# A nanobody against a helical face of a nucleotidyltransferase

A tyrosine on a helix, with glutamates on the following turns, marked the binding site on the target, a nucleotidyltransferase family protein from Anaerovibrio lipolyticus. The binder was a nanobody of 123 residues. All structures were modelled, and every effect on binding was predicted from them rather than measured.

Target sequence: MNEYFIKLKNFTLDFWQDSDVRIYLFGSWARGEARQSSDVDIAIESKSGVYIDSALEYKVNEFREALDNSDIIYIVDVVYMGMAAECLRSSIHQEGILWKS

Starting nanobody: QVQLVETGGGLVQAGGSLRLSCVASGGISSIFFVGWFRQAPGKERDFVAGISISSGRAYYQDSVKGRFTISRDNAKNTVYLQMNSLKPEDTAVYYCKASARRSSGTYGTSDVWGRGTLVTVSS

Numbering ran sequentially along each chain, without an antibody scheme. At the start, the target's tyrosine, Y58, lay against binder F33 in the CDR1 loop, framework residues F37 and F47, and K97 in CDR3. Binder K97 also formed a salt bridge with target E62, while CDR2 met target N61 and E65. CDR3 reached on to a second helical patch comprising target N10, F11, D14 and F15.

## The loop margins and the patch around target D14

Trial 1 made I53→W in CDR2, where the isoleucine had no lasting contact with the target. The predicted binding call was essentially no change, and the starting design remained the running best. Tryptophan found no steady partner either, which probably explained the tolerance, although binder K97 slipped off target Y58.

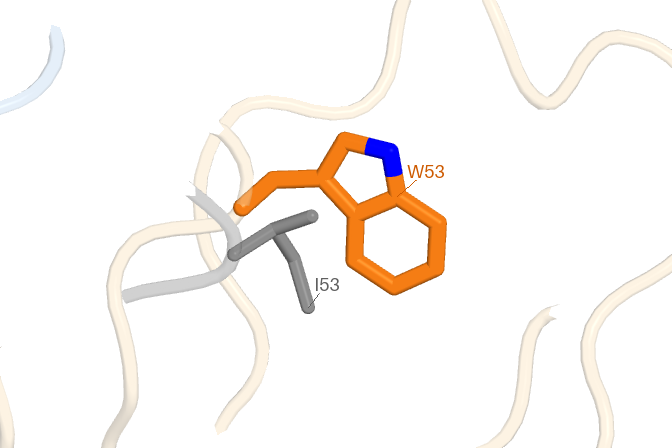
I53→W, with the old side chain gray and the new one orange; target residues, blue in other close-ups, were too distant to draw. In every panel, a dashed line is a polar contact in that particular model; a bond that most other predictions lack is treated as absent in the text.

Trial 2 tested I28→T in CDR1, another position without a steady partner. The binder's modelled hold on the target was about the same, and the mutation was not kept. Threonine likewise stayed out of the interface.

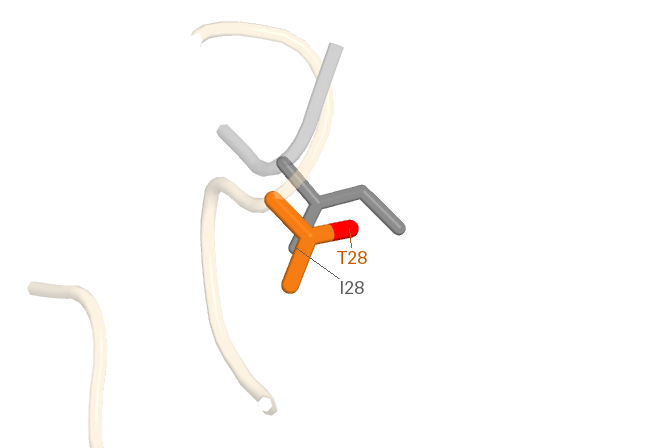
I28→T, with no target residue near enough to draw.

Trial 3 introduced Y107→Q in CDR3, replacing a ring that rested on target N10, F11 and D14. Predicted binding held, leaving the running best in place. Glutamine leaned on target K7 instead, and the backbone hydrogen bond from binder G108 to D14 was among the contacts lost. This edge seemed able to rearrange at little cost.

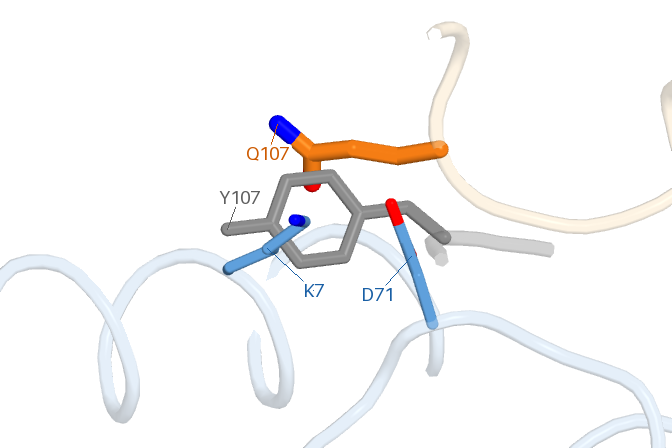
Y107→Q near target K7 and D71, with the old binder laid onto the new pose.

## Contacts across the two helical patches

Trial 4 made S52→V in CDR2, where serine was hydrogen-bonded to target E65. Carrying it, the binder was expected to attach far less firmly than the running best. No reliable bound arrangement emerged. Valine's branched, nonpolar side chain may have crowded a tight spot beside the carboxylate.

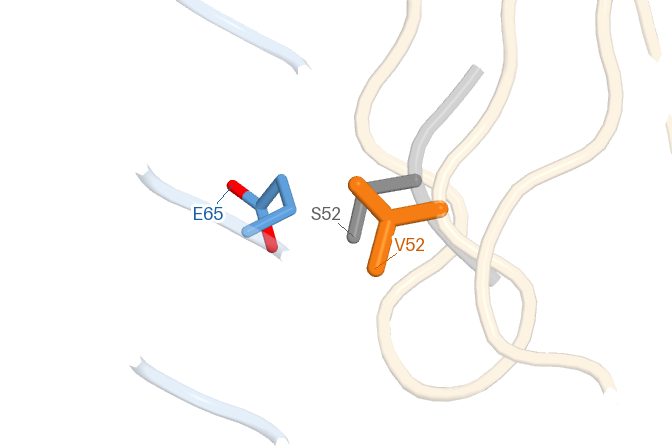
S52→V beside target E65.

In trial 5, Y59→S removed a CDR2 ring that lay against target N61. The computed verdict for binding was severe impairment. The variant could not be placed with confidence; serine perhaps offered too little surface to support this side of the interface.

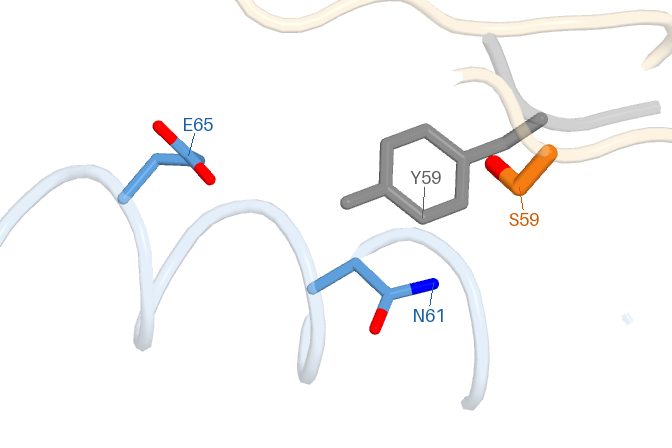
Y59→S with target N61 and E65.

Trial 6 returned, with Y107→L, to the ring covering target N10, F11 and D14. Engineered into the running best, the mutation roughly preserved predicted binding and was not adopted. Leucine retained contact with N10 alone, again suggesting that the aromatic ring was dispensable.

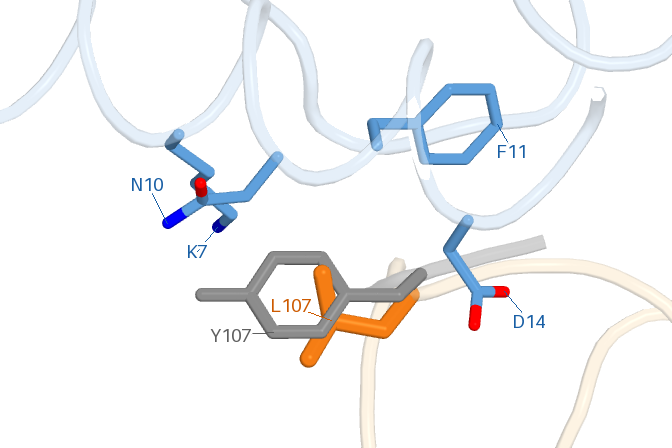
Y107→L among target K7, N10, F11 and D14.

## Around target N61 and E62

Trial 7 paired I28→T, outside the interface, with S99→F in CDR3, where serine touched and hydrogen-bonded to target E62. The predicted call for binding was a large loss. The model gave no dependable complex. Since I28→T alone had been neutral, suspicion fell on the phenylalanine.

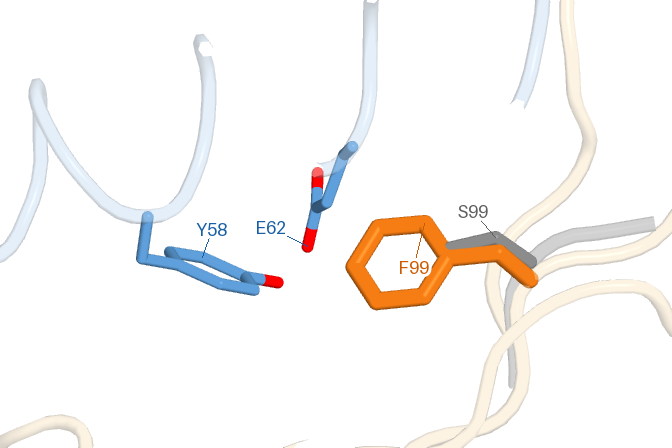
S99→F, from the paired mutations, with target Y58 and E62.

Trial 8 made S99→F alone, again replacing the hydroxyl that met target E62. The computed hold on the target loosened sharply. Once more the binding geometry was uncertain, so this mutation sufficed for the damage. A rigid aromatic ring probably did not fit the space beside E62.

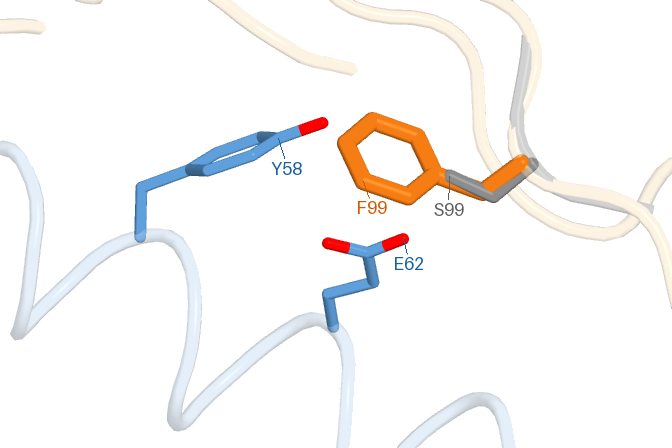
S99→F near target Y58 and E62, with the variant laid onto the earlier design's pose.

Trial 9 used Y59→D to exchange the ring against target N61 for a carboxylate. Predicted binding worsened. There was no trustworthy structure to inspect, but a short acidic side chain plausibly suited this glutamate-rich helix poorly.

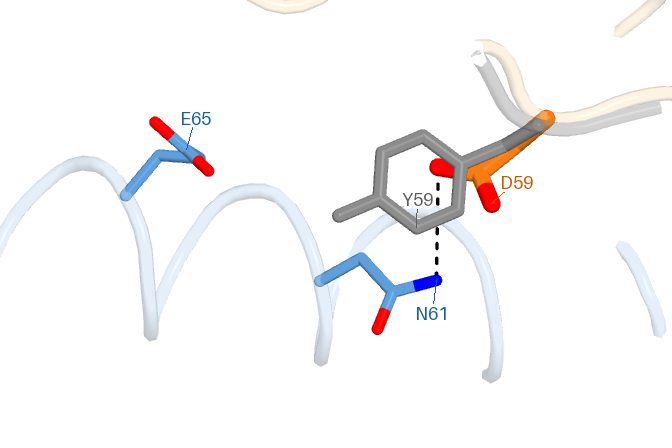
Y59→D with target N61 and E65.

Trial 10 combined F32→S and R102→I. Binder F32 had covered target E62, E65, A66 and N69, and R102 had formed a salt bridge with target D14. Carrying both, the binder was predicted to attach much less firmly. It found no well-defined placement. Losing the ring, the charge pair or both could have been responsible.

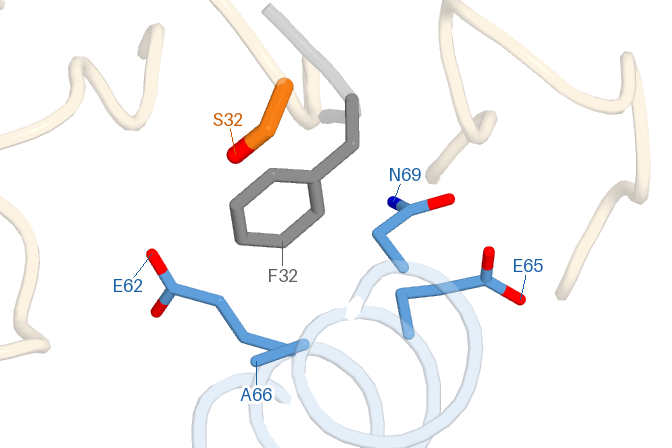
F32→S facing target E62, E65, A66 and N69.

Trial 11, still built on the starting design, joined F33→T with A100→V. Binder F33 had touched target Y58, E62 and E65, whereas A100 had no steady contact. The predicted verdict for binding was improvement, and this variant became the running best.

T33 hydrogen-bonded to target E62 and stayed against E65, while V100 remained out of contact. Target Y58 traded binder F37 and K97 for contact with Y59 and a hydrogen bond to the backbone of V34. A small hydroxyl-bearing residue may have suited the glutamates better than a phenyl ring, but valine could also have shaped CDR3, and neither mutation was tested alone.

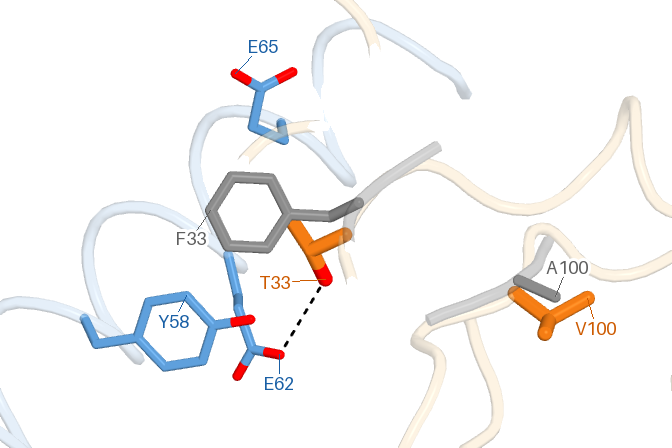
F33→T and A100→V with target Y58, E62 and E65.

## CDR2 and target E65

Trial 12 made Y59→R, where the tyrosine now touched target Y58 and hydrogen-bonded to N61. Engineered into the new running best, the mutation greatly loosened predicted binding. No convincing complex formed in the model. Positive charge was evidently not enough near this acidic helix, perhaps because flexible arginine could not reproduce the local fit.

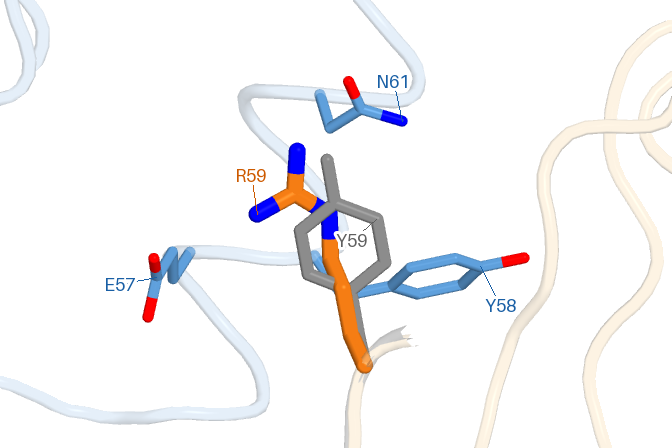
Y59→R near target E57, Y58 and N61, with the variant laid onto the earlier design's pose.

Trial 13 introduced S52→G, removing the side chain hydrogen-bonded to target E65. The computed binding call was a large gain, and G52 joined T33 and V100 in the running best.

Glycine only grazed E65, but binder S55 now hydrogen-bonded to that glutamate and binder R57 formed a salt bridge with it. Binder F37 regained target Y58, although the hydrogen bonds from V34 to Y58 and from Y59 to N61 disappeared. Glycine probably gave CDR2 the room or backbone freedom to gather other partners around E65, consistent with the poor showing of the bulkier valine.

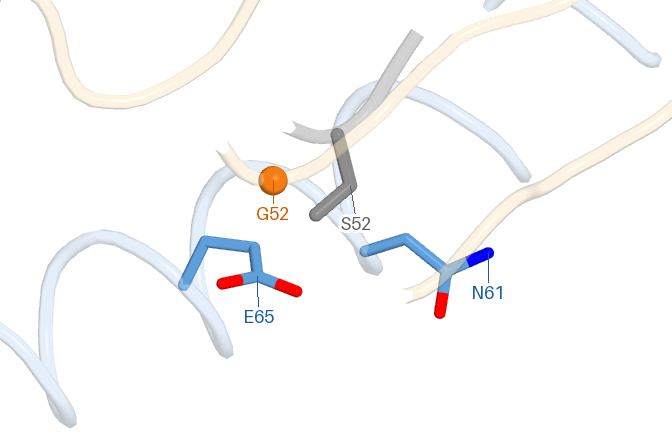
S52→G beside target N61 and E65.

Trial 14 tested Y59→H. The tyrosine by then lay against target Y58 and N61 and hydrogen-bonded to E65. Modelled binding worsened with histidine. The smaller ring kept the same packing partners but hydrogen-bonded to N61 instead, a modest shift that did not clearly explain the loss.

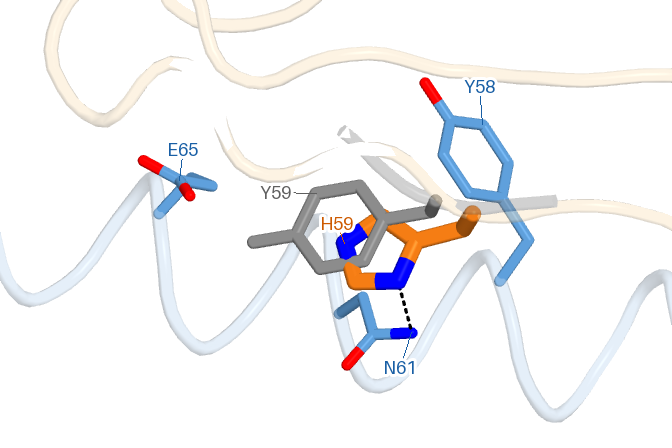
Y59→H with target Y58, N61 and E65.

## The central surface, from target F15 to Y58

Trial 15 made S99→L, replacing the CDR3 serine hydrogen-bonded to target E62. Carrying leucine, the binder was expected to attach more firmly, and the mutation entered the running best. L99 rested against both E62 and target F15, while binder T109 took over from Y107 against target F11. Nonpolar contact with F15 likely outweighed the lost hydrogen bond. Leucine may have adapted where phenylalanine could not, though that ring had been tried in an earlier background.

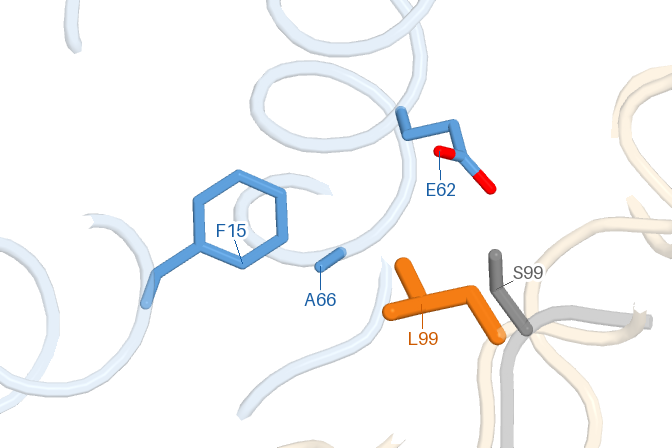
S99→L with target F15, E62 and A66.

Trial 16 placed G50→R in CDR2, where glycine only brushed target Y58. The predicted verdict for binding was heavy impairment. The bound orientation became uncertain, probably because there was no room for a long side chain so near the middle of the interface.

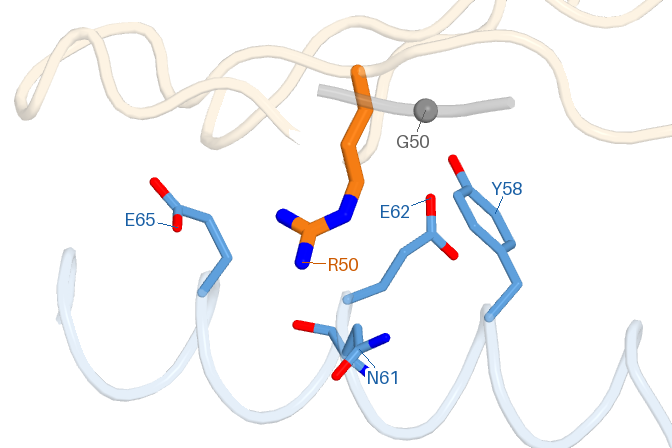
G50→R among target Y58, N61, E62 and E65.

Trial 17 combined G50→N, at the glycine near target Y58, with S55→Q, at a serine hydrogen-bonded to target E65. Built into the running best, the pair loosened computed binding greatly. N50 merely skimmed target E62, and Q55 scarcely reached target D68. Binder F47 lost target S54 and A55, and binder Y59 left Y58. Added bulk at position 50 may have pushed the helix away, but its effect could not be separated from the lost bond to E65.

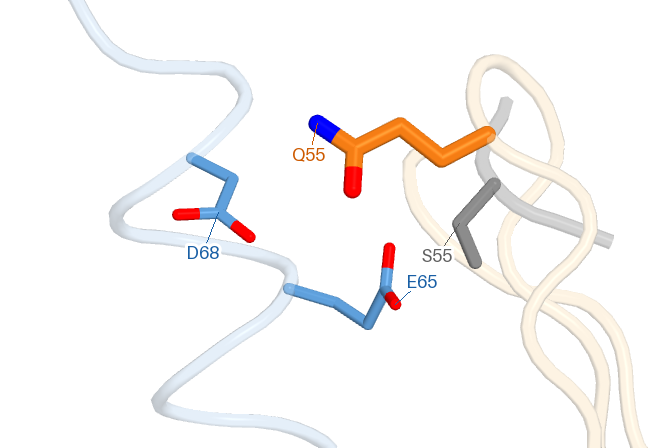
S55→Q near target E65 and D68.

Trial 18 made Y59→T, replacing a ring that touched target Y58, N61 and E65 and hydrogen-bonded to the last. The mutation approximately preserved predicted binding, so the running best kept its tyrosine. T59 met target E57 and Y58 and hydrogen-bonded to N61, while binder T33 and the V34 backbone gained hydrogen bonds to Y58. These contacts may have compensated for the ring. The other replacements at position 59 had been made in earlier designs, so the tolerance could have reflected threonine itself or its changed surroundings.

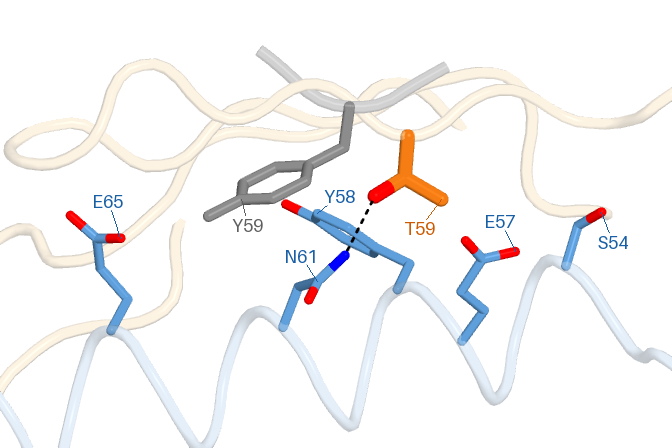
Y59→T with target S54, E57, Y58, N61 and E65.

Trial 19 introduced L99→Y at the leucine lying against target F15 and E62. The predicted binding call was a large loss. Tyrosine touched the same residues, target F11 passed from binder T109 back to Y107, and binder V34 regained its backbone bond to Y58. The contacts alone did not explain the drop, but together with S99→F it suggested that aromatic rings fitted this space badly.

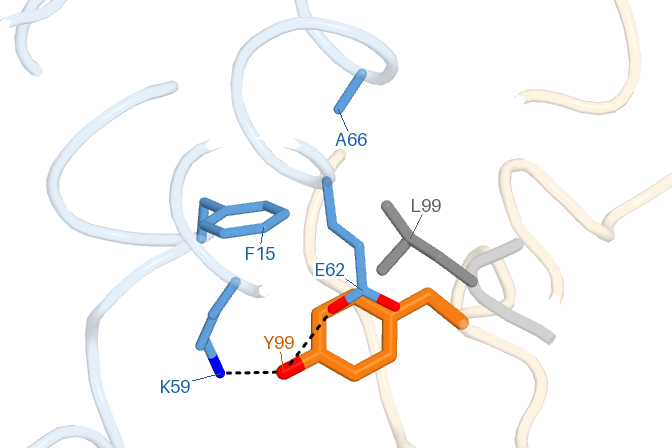
L99→Y with target F15, K59, E62 and A66.

## The whole interface

The best design overall came from trial 15 and carried F33→T, S52→G, S99→L and A100→V. It was predicted to bind far better than the start, and its interface was modelled with confidence.

Final nanobody: QVQLVETGGGLVQAGGSLRLSCVASGGISSIFTVGWFRQAPGKERDFVAGIGISSGRAYYQDSVKGRFTISRDNAKNTVYLQMNSLKPEDTAVYYCKALVRRSSGTYGTSDVWGRGTLVTVSS

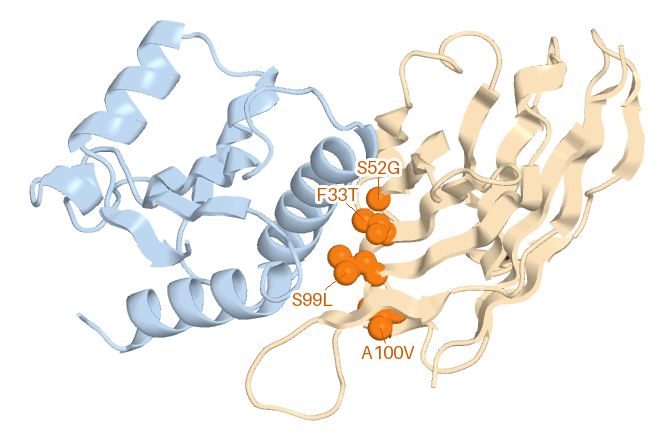
The final complex, with the target pale blue, the binder pale orange and the side chains that differed from the start as orange spheres.

The predictions favored a binder that surrounded target Y58 with the rings of F37, F47 and Y59 and gave the glutamates polar partners: T33 and K97 for target E62, and S55 and R57 for target E65. They preferred glycine at binder positions 50 and 52, and an aliphatic leucine at 99 to reach target F15. Threonine at 33 was supported only in company with V100. Binder F32, against target A66 and N69, and R102, paired with target D14, were best retained, although their separate contributions were unknown.

Binder positions 28, 53 and 107 tolerated the replacements tried, while at 59 only threonine matched tyrosine. The predictions argued against serine, aspartate, arginine or histidine at 59, aromatic rings at 99, and added bulk at 50 or 52, where CDR2 appeared to need room to close around the target helix.